Scientist: The surface this nanobody covers is mostly helical, with a charged stretch running from a loop into a helix and a hydrophobic patch beside it. It belongs to a DUF423-domain-containing protein from Mortierellaceae.

The target sequence is MMSSSFFLRAAALVGGMGVMSAAYGAHGLSKRVNGDEGKVKSWNTAANIQMIQAVALLAISQSPALMAKASGRYGASLILLGTTLFSGSIYGLILDQEKTIARALKLGPMTPLGGLTLICGWFALAL

The starting nanobody is QVQLVESGGGLVQAGGSLRLSCAASGSFSRVITMGWYRQAPGKQREVVATSKSDGTTNYADSVKGRFTISRDNDKNTVDLQMNNLKPEDTADYYCRAFVQLSWPLYSTYWGQGTQVTVSS

A model of the two together, with the target as the first chain:
């Protein structure tokens, strides 16, 4: 199910969306967050982490050794999921201008969970 | 969340001194930058002085030599000692903090302001 072709396409999407997010952080986000430079910094960190993981996924997709091992495939899957949770939750938290308790709780725990998932994915590559 | 509480404003005669204080409290990992801004009636808000956690300070040209910013990293407070005050220093003074909530989440906070009036 999770093939080299799947991870290659996922890497392309995640990387492309990461560059788009970085462009928005540089050109449009400041108006949306009323000049809150802290939120702009948070957004740009999320985009940069996302682009790093896209490069990792691309490299993993083109490694016969990693794709042959269950730990390589599970590692790539965890990196993809972790990126989505980590960067996605940060984007969502910043775009949530209303700062509702229910929305914050829904997205807030996803950031550290995504980070842990990324860590586990990276270490799985070494097994 | 984070709250900034200012104190120390008031009415003073020209040539006098005032000390403003601001304390940051709430849920955060650390305060990166704290500073003072001011806004006179009919004018845009301008930076007065800033202090980074590493001790780096910056001052507006109009207040250099008269104002001194100091910071207590342990208490998350910033003070502004204002000496040789002039009527043109009359403004609302605002505390601002650039805060790390939890990496990689950052945000900027403002106090409610304290009025400084310098009479001739």
């Amino acid at each position: 199910m999770m093939s080299s072709s799947f991870f290659l396409r996922a890497a392309a999407l995640v990387g492309g969306m990461g560059v788009m997010s970085a462009a928005y952080g540089a050109h449009g986000l400041s108006k949306r967050v009323n000049g809150d430079e802290g939120k702009v910094k948070s957004w740009n960190t999320a985009a940069n982490i996302q682009m790093i993981q896209a490069v990792a996924l691309l490299a993993i997709s083109q490694s016969p050794a990693l794709m042959a091992k269950a730990s390589g495939r599970y590692g790539a899957s965890l990196i993809l999921l972790g990126t989505t949770l980590f960067s996605g939750s940060i984007y969502g938290l910043i775009l949530d201008q209303e700062k509702t308790i229910a929305r914050a709780l829904k997205l807030g725990p996803m950031t550290p969970l995504g980070g842990l998932t990324l860590i586990c994915g990276w270490f799985a590559l070494a097994l | 969340q984070v709250q900034l509480v200012e104190s120390g404003g008031g009415l003073v005669q020209a040539g006098g001194s005032l000390r403003l204080s601001c304390a940051a409290s709430g849920s955060f990992s650390r305060v990166i930058t704290m500073g003072w801004y001011r806004q006179a009636p009919g004018k845009q808000r301008e930076v007065v002085a800033t202090s980074k956690s590493d001790g780096t300070t910056n001052y507006a040209d109009s207040v250099k030599g008269r104002f001194t910013i100091s910071r207590d990293n342990d208490k998350n407070t910033v003070d502004l000692q204002m000496n040789n005050l002039k009527p043109e220093d009359t403004a609302d003074y605002y505390c601002r903090a650039f805060v790390q909530l939890s990496w990689p989440l950052y945000s900027t906070y403002w106090g409610q302001g304290t009025q400084v009036t310098v009479s001739s």

How does the nanobody sit on that surface?

Colleague: Every structure and outcome here comes from a prediction, and none from an experiment. Numbering runs sequentially along each chain, with no antibody scheme. The nanobody binds through its CDR3 loop. Its Arg96, Phe98, Tyr106, Ser107 and Thr108 face the target's polar stretch from Asp36 to Ser42. Its Trp103, Pro104 and Leu105 lie over the target's Thr45, Phe86 and Ile90.

Scientist: Each round is compared with the parent, the best design so far. What does Leu105Ile do?

Colleague: Computed binding goes down. In the parent, the binder's Leu105 rests against the target's Ile90, and with isoleucine the complex cannot be placed reliably. The two side chains are equally large and similarly hydrophobic, but isoleucine branches closer to the backbone, so shape may matter here. Leucine stays.

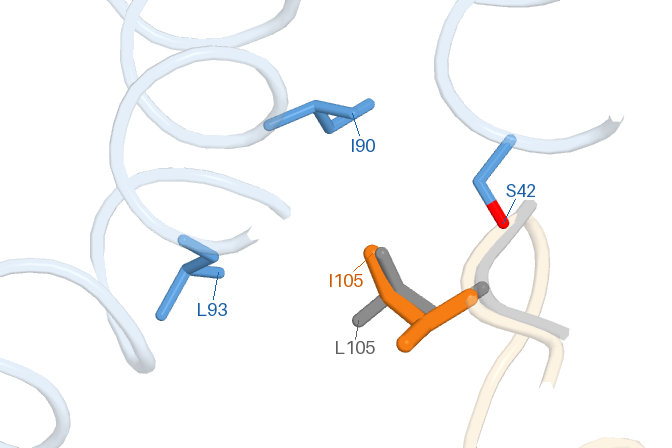
Leu105Ile near the target's Ser42, Ile90 and Leu93, with the old side chain in gray, the new one in orange and target residues in blue. These views use one predicted model apiece and draw its polar contacts as dashes; only those that persist from model to model count as bonds in the text.

Scientist: And Tyr106Trp, next along CDR3?

Colleague: The modelled interface improves. Tyrosine lies against the target's Gly38 and Lys41, while its backbone hydrogen-bonds to Ser42 and to the backbone of Lys39. Tryptophan keeps all of that and also covers Ser42 and Thr45. Elsewhere, the binder's Thr108 gains a hydrogen bond to the Gly38 backbone, and its Trp103 loses touch with Thr45. Glycine leaves a helix surface open, and the broader ring probably fills that space better. This design becomes the parent.

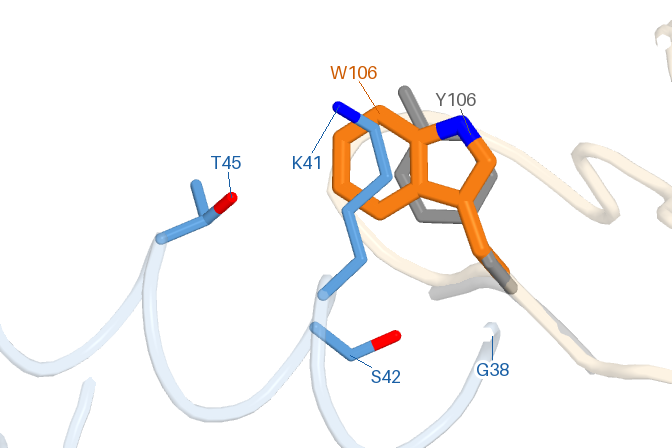
Tyr106Trp with the target's Gly38, Lys41, Ser42 and Thr45.

Scientist: What happens with Asp54Gly, in CDR2?

Colleague: Computed binding is essentially unchanged. Neither aspartate nor glycine makes a lasting contact with the target, so removing the charge and loosening the backbone seem to matter little there. The parent keeps Asp54.

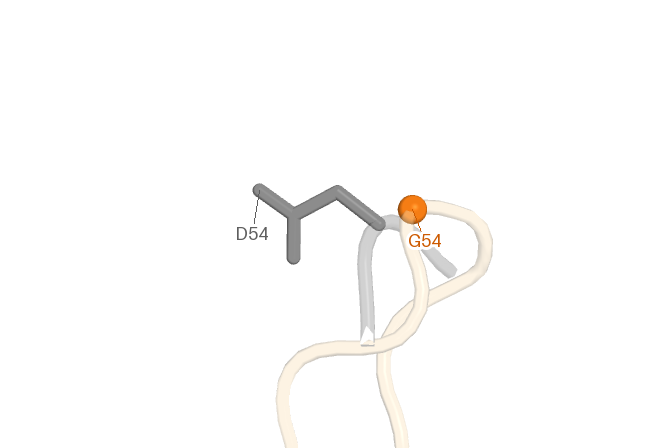
Asp54Gly, with no target residue close enough to draw.

Scientist: Back in CDR3, how does Pro104Lys fare?

Colleague: The modelled interface deteriorates sharply. The binder's Pro104 nestles among the target's Thr45, Phe86 and Ile90, and its backbone accepts a hydrogen bond from Ser42. The lysine variant has no dependable bound arrangement. A likely reason is that it brings a long, charged chain to a largely nonpolar spot, while giving up the ring that stiffens the loop. Proline is retained.

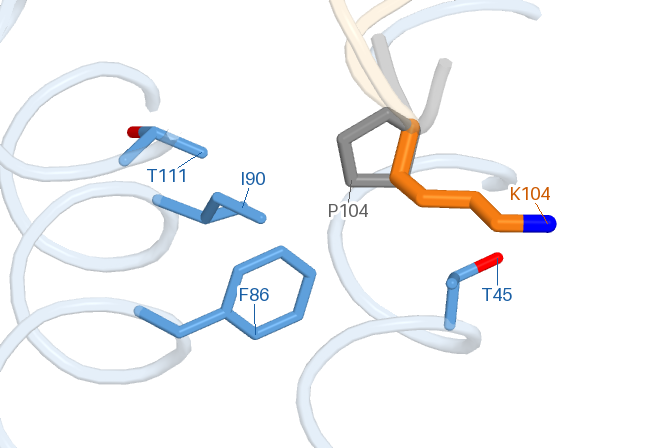
Pro104Lys among the target's Thr45, Phe86, Ile90 and Thr111.

Scientist: What about Trp106Leu?

Colleague: Here computed binding goes down. The binder's tryptophan spans the target's Gly38, Lys41, Ser42 and Thr45, and with leucine the docking becomes uncertain. Leucine is hydrophobic too, but smaller and not flat, which suggests that this stretch of helix favors a broad ring. Trp106 remains.

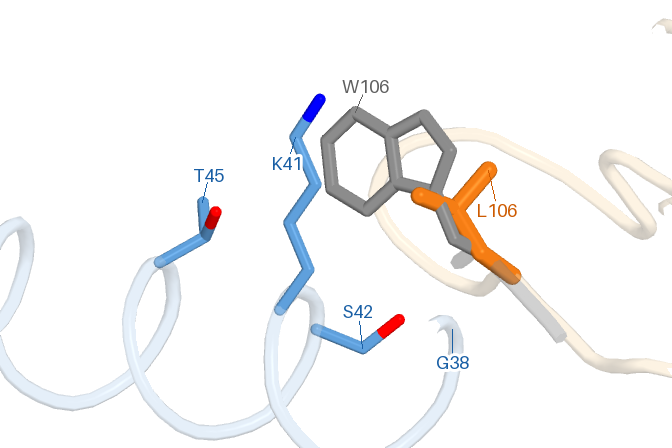
Trp106Leu beside the target's Gly38, Lys41, Ser42 and Thr45.

Scientist: And if the mutation is Pro104Arg?

Colleague: Computed binding goes down steeply. Proline's fit against the target's Thr45, Phe86 and Ile90 gives way to a complex with no trustworthy placement, as it does with lysine, so the parent stands. Both replacements are long, flexible and positive, and these rounds cannot separate the cost of charge from that of bulk or lost rigidity.

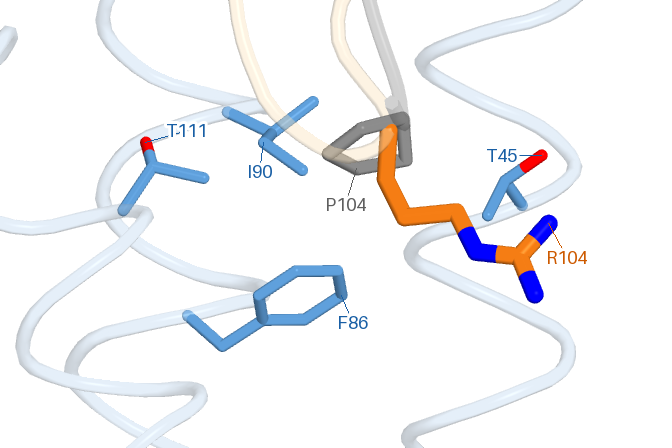
Pro104Arg with the target's Thr45, Phe86, Ile90 and Thr111.

Scientist: Where does Phe98Ser leave things?

Colleague: It makes the modelled interface deteriorate badly. The binder's Phe98, also in CDR3, lies across the target's Glu37, Gly38 and Lys41. Glutamate and lysine have charged tips but hydrocarbon stems, and a ring can rest on those stems. Serine is presumably too small and polar to do so, and its variant finds no convincing position on the target. Phenylalanine stays.

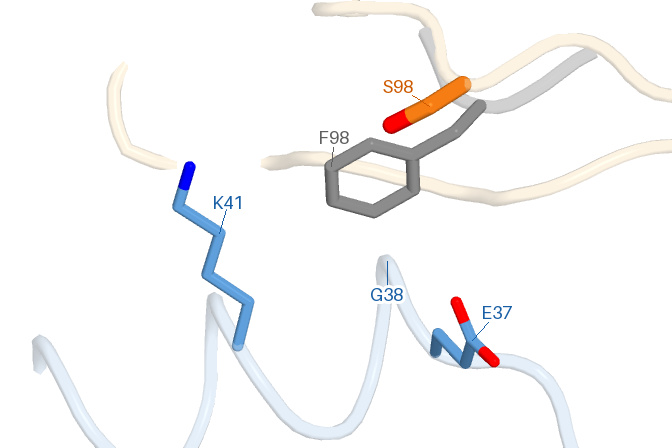
Phe98Ser next to the target's Glu37, Gly38 and Lys41.

Scientist: What comes of Arg96Asn?

Colleague: The modelled interface holds about level. The binder's Arg96, early in CDR3, forms a salt bridge with the target's Glu37, whereas asparagine has no regular partner on the target. Meanwhile the binder's Trp103 regains contact with Thr45. In this parent, then, the salt bridge appears dispensable, at least with asparagine in its place. With nothing gained overall, Arg96 is kept.

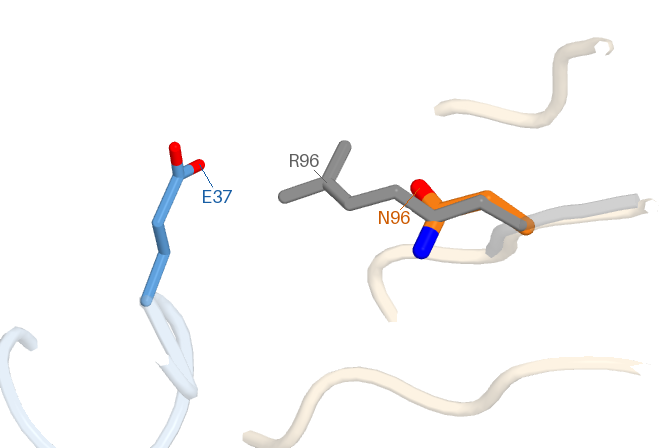
Arg96Asn and the target's Glu37.

Scientist: How about Phe98Arg?

Colleague: Computed binding goes down by a wide margin. The ring's contacts with the target's Glu37, Gly38 and Lys41 are replaced by no reliable binding mode. Arginine could in principle pair with Glu37, but it would also be near the positive Lys41. Since a small polar residue and a long charged one both do poorly, I infer that the position needs the nonpolar face that phenylalanine offers. The parent is unchanged.

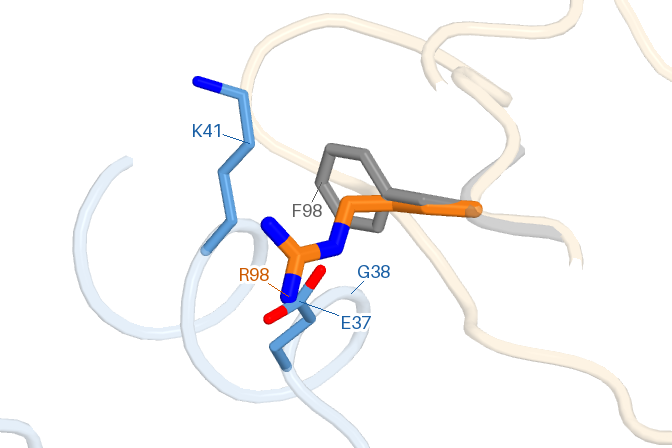
Phe98Arg, laid onto the parent's pose, with the target's Glu37, Gly38 and Lys41.

Scientist: What is the result of Thr108Val?

Colleague: Computed binding goes up. The binder's Thr108, late in CDR3, touches the target's Asp36 and hydrogen-bonds to it through both backbone and side chain. It also bonds to the backbone of Glu37 and Gly38. Valine has nearly the same shape, with a methyl in place of the hydroxyl. It keeps only the backbone bond to Asp36 and sits against Asp36 and Glu37. The binder's Trp103 picks up Thr45, while its Phe98 loses Lys41.

Scientist: Why would fewer hydrogen bonds be better?

Colleague: A hydroxyl gives up bonds to water when it bonds to the target, so its net contribution can be small. A snug nonpolar contact may be worth more here, though the shifts elsewhere could also play a part. Val108 joins Trp106 in the new parent.

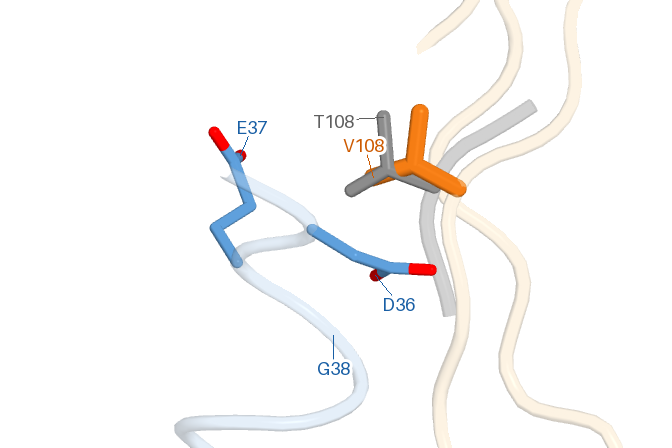
Thr108Val with the target's Asp36, Glu37 and Gly38.

Scientist: On that parent, what does Arg96Leu do?

Colleague: The modelled interface deteriorates severely. Leucine cannot make arginine's salt bridge to the target's Glu37, and the predicted complex is too uncertain to read contacts from. The lost bridge is not a full explanation, since asparagine lacks it too and is tolerated in the earlier parent. Arginine stays.

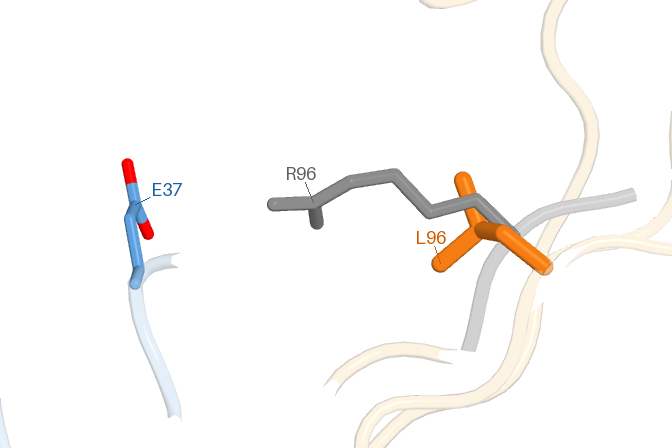
Arg96Leu near the target's Glu37.

Scientist: And Trp106Gln?

Colleague: With that mutation, computed binding goes down. The binder's Gln106 preserves the backbone hydrogen bonds to the target's Lys39 and Ser42, but its side chain touches only Gly38. Tryptophan's cover of Lys41, Ser42 and Thr45 is gone. Together with tyrosine and leucine, this points to broad aromatic coverage as the advantage of Trp106, which the parent keeps.

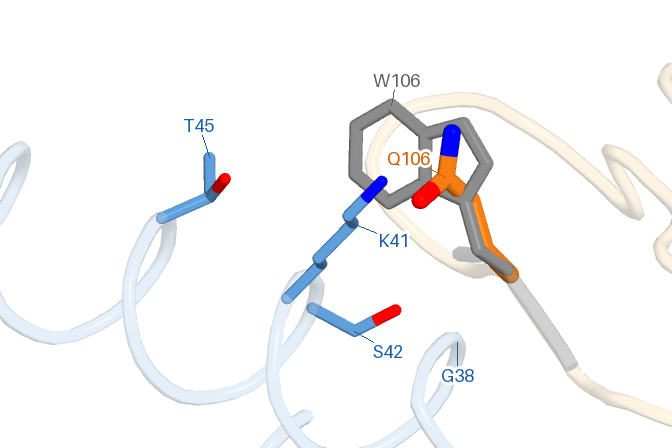
Trp106Gln against the target's Gly38, Lys41, Ser42 and Thr45.

Scientist: What does Arg96Thr give?

Colleague: A large deterioration of the modelled interface. The salt bridge with the target's Glu37 disappears, and threonine forms nothing lasting in its place, so Arg96 remains.

Scientist: How does that square with asparagine?

Colleague: The contacts don't settle it. Asparagine is tested alongside the binder's Thr108, while leucine and threonine are tested alongside Val108. The salt bridge may matter more once the hydroxyl's hydrogen bonds to that part of the target are gone. Alternatively, asparagine may simply suit the loop better than the other two.

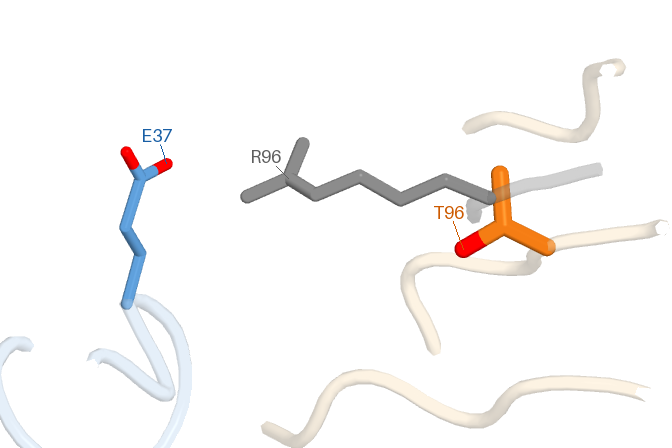
Arg96Thr with the target's Glu37.

Scientist: How does Gln100Glu turn out?

Colleague: The modelled interface improves. The residue is in CDR3, yet neither glutamine nor glutamate touches the target consistently, so the contacts do not account for the gain. The mutation adds a negative charge with little change in size. It might influence the loop's shape or act at a distance on the target's lysines, but that is conjecture. Glu100 is carried into the parent.

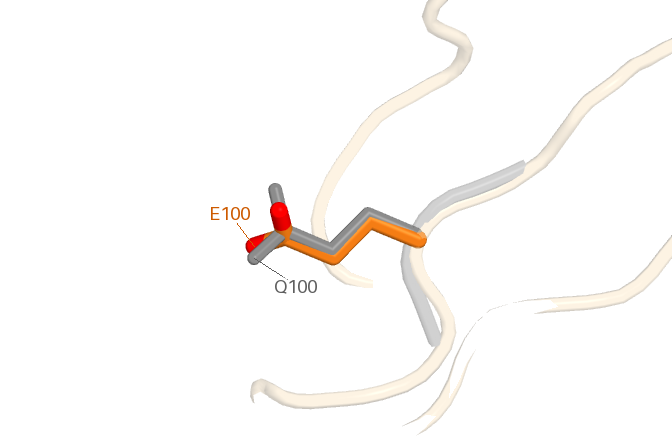
Gln100Glu, with no target residue near enough to be shown.

Scientist: What about Thr33Glu, in CDR1?

Colleague: There is no appreciable change in computed binding. The binder's residue 33 stays clear of the target as either threonine or glutamate. Added negative charge evidently does not help everywhere, and the parent keeps Thr33.

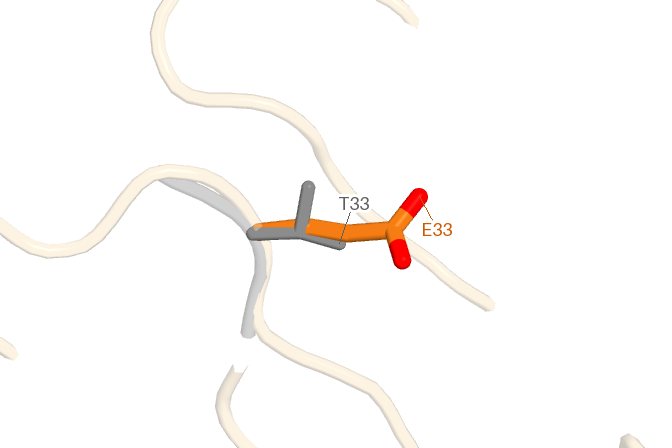
Thr33Glu, with no target residue within drawing range.

Scientist: And its neighbor, with Ile32Glu?

Colleague: This time computed binding goes down. Neither side chain has a persistent contact with the target, but the binder's Trp106 stops resting on the target's Ser42. That hints at an indirect effect: the hydrophobic isoleucine may help support the nanobody's loops in a way a charged residue cannot. Ile32 is retained.

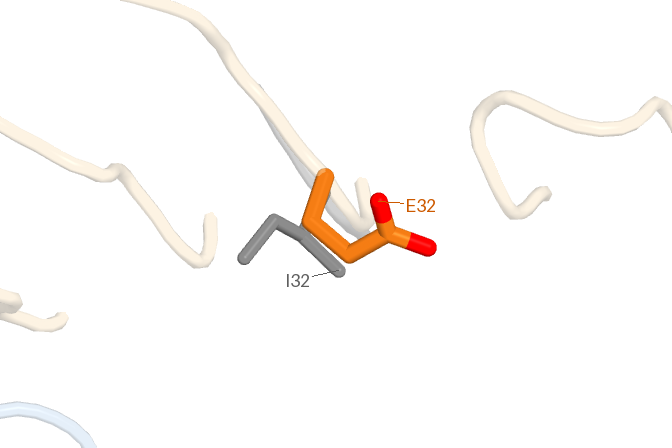
Ile32Glu, with no target residue close enough to appear.

Scientist: What does Thr56Ile do, in CDR2?

Colleague: The modelled interface is much as before. The binder's threonine does not engage the target, and neither does the more hydrophobic isoleucine, which seems to find nothing there to rest against. The parent stays as it is.

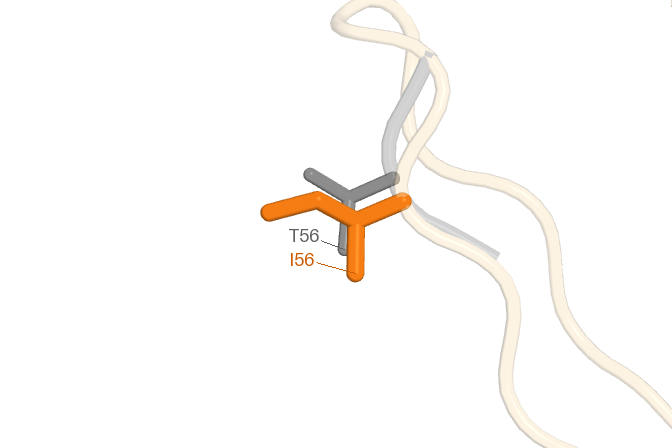
Thr56Ile, with no target residue nearby to draw.

Scientist: Which design is best overall?

Colleague: The one carrying Gln100Glu+Tyr106Trp+Thr108Val. Its computed binding is far above that of the starting nanobody, and its interface is predicted with confidence.

Its sequence is QVQLVESGGGLVQAGGSLRLSCAASGSFSRVITMGWYRQAPGKQREVVATSKSDGTTNYADSVKGRFTISRDNDKNTVDLQMNNLKPEDTADYYCRAFVELSWPLWSVYWGQGTQVTVSS

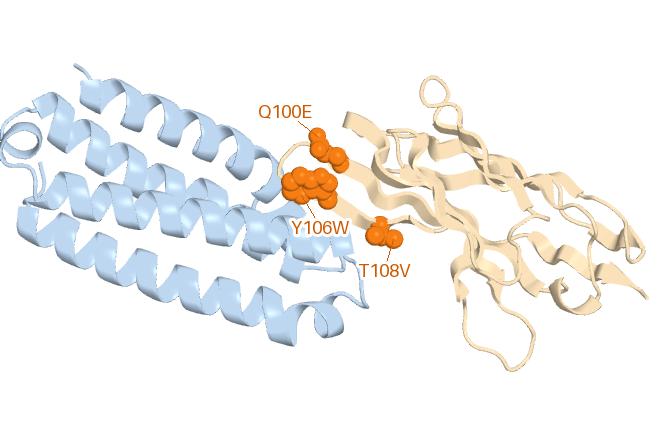
The whole final complex, with the target in pale blue, the binder in pale orange and the side chains that differ from the start as orange spheres.

Scientist: So what does this target want from a binder?

Colleague: The predictions favor a CDR3 that covers both parts of the site. Along the target's helix, that means aromatic rings: Phe98 over Glu37 and Gly38, and Trp106 across Gly38, Lys41, Ser42 and Thr45, with backbone bonds to Lys39 and Ser42. At the hydrophobic patch, they favor a compact Pro104 against Thr45, Phe86, Ile90 and Thr111, and Leu105 against Ile90 and Leu93. The binder's Trp103 meets Phe86, though it is never varied.

At the acidic end, the preferred arrangement has Arg96 paired with the target's Glu37 and a small nonpolar Val108 against Asp36 and Glu37. The binder's Ser107, also unvaried, hydrogen-bonds to Asp36. Glu100 is favored without any direct contact, while the changes tried at binder positions 33, 54 and 56 make little difference.

The predictions argue against long positive side chains at binder position 104, losing the ring at 98 or 106, and isoleucine at 105. They also disfavor glutamate at 32 and, at least alongside Val108, replacing Arg96 with leucine or threonine.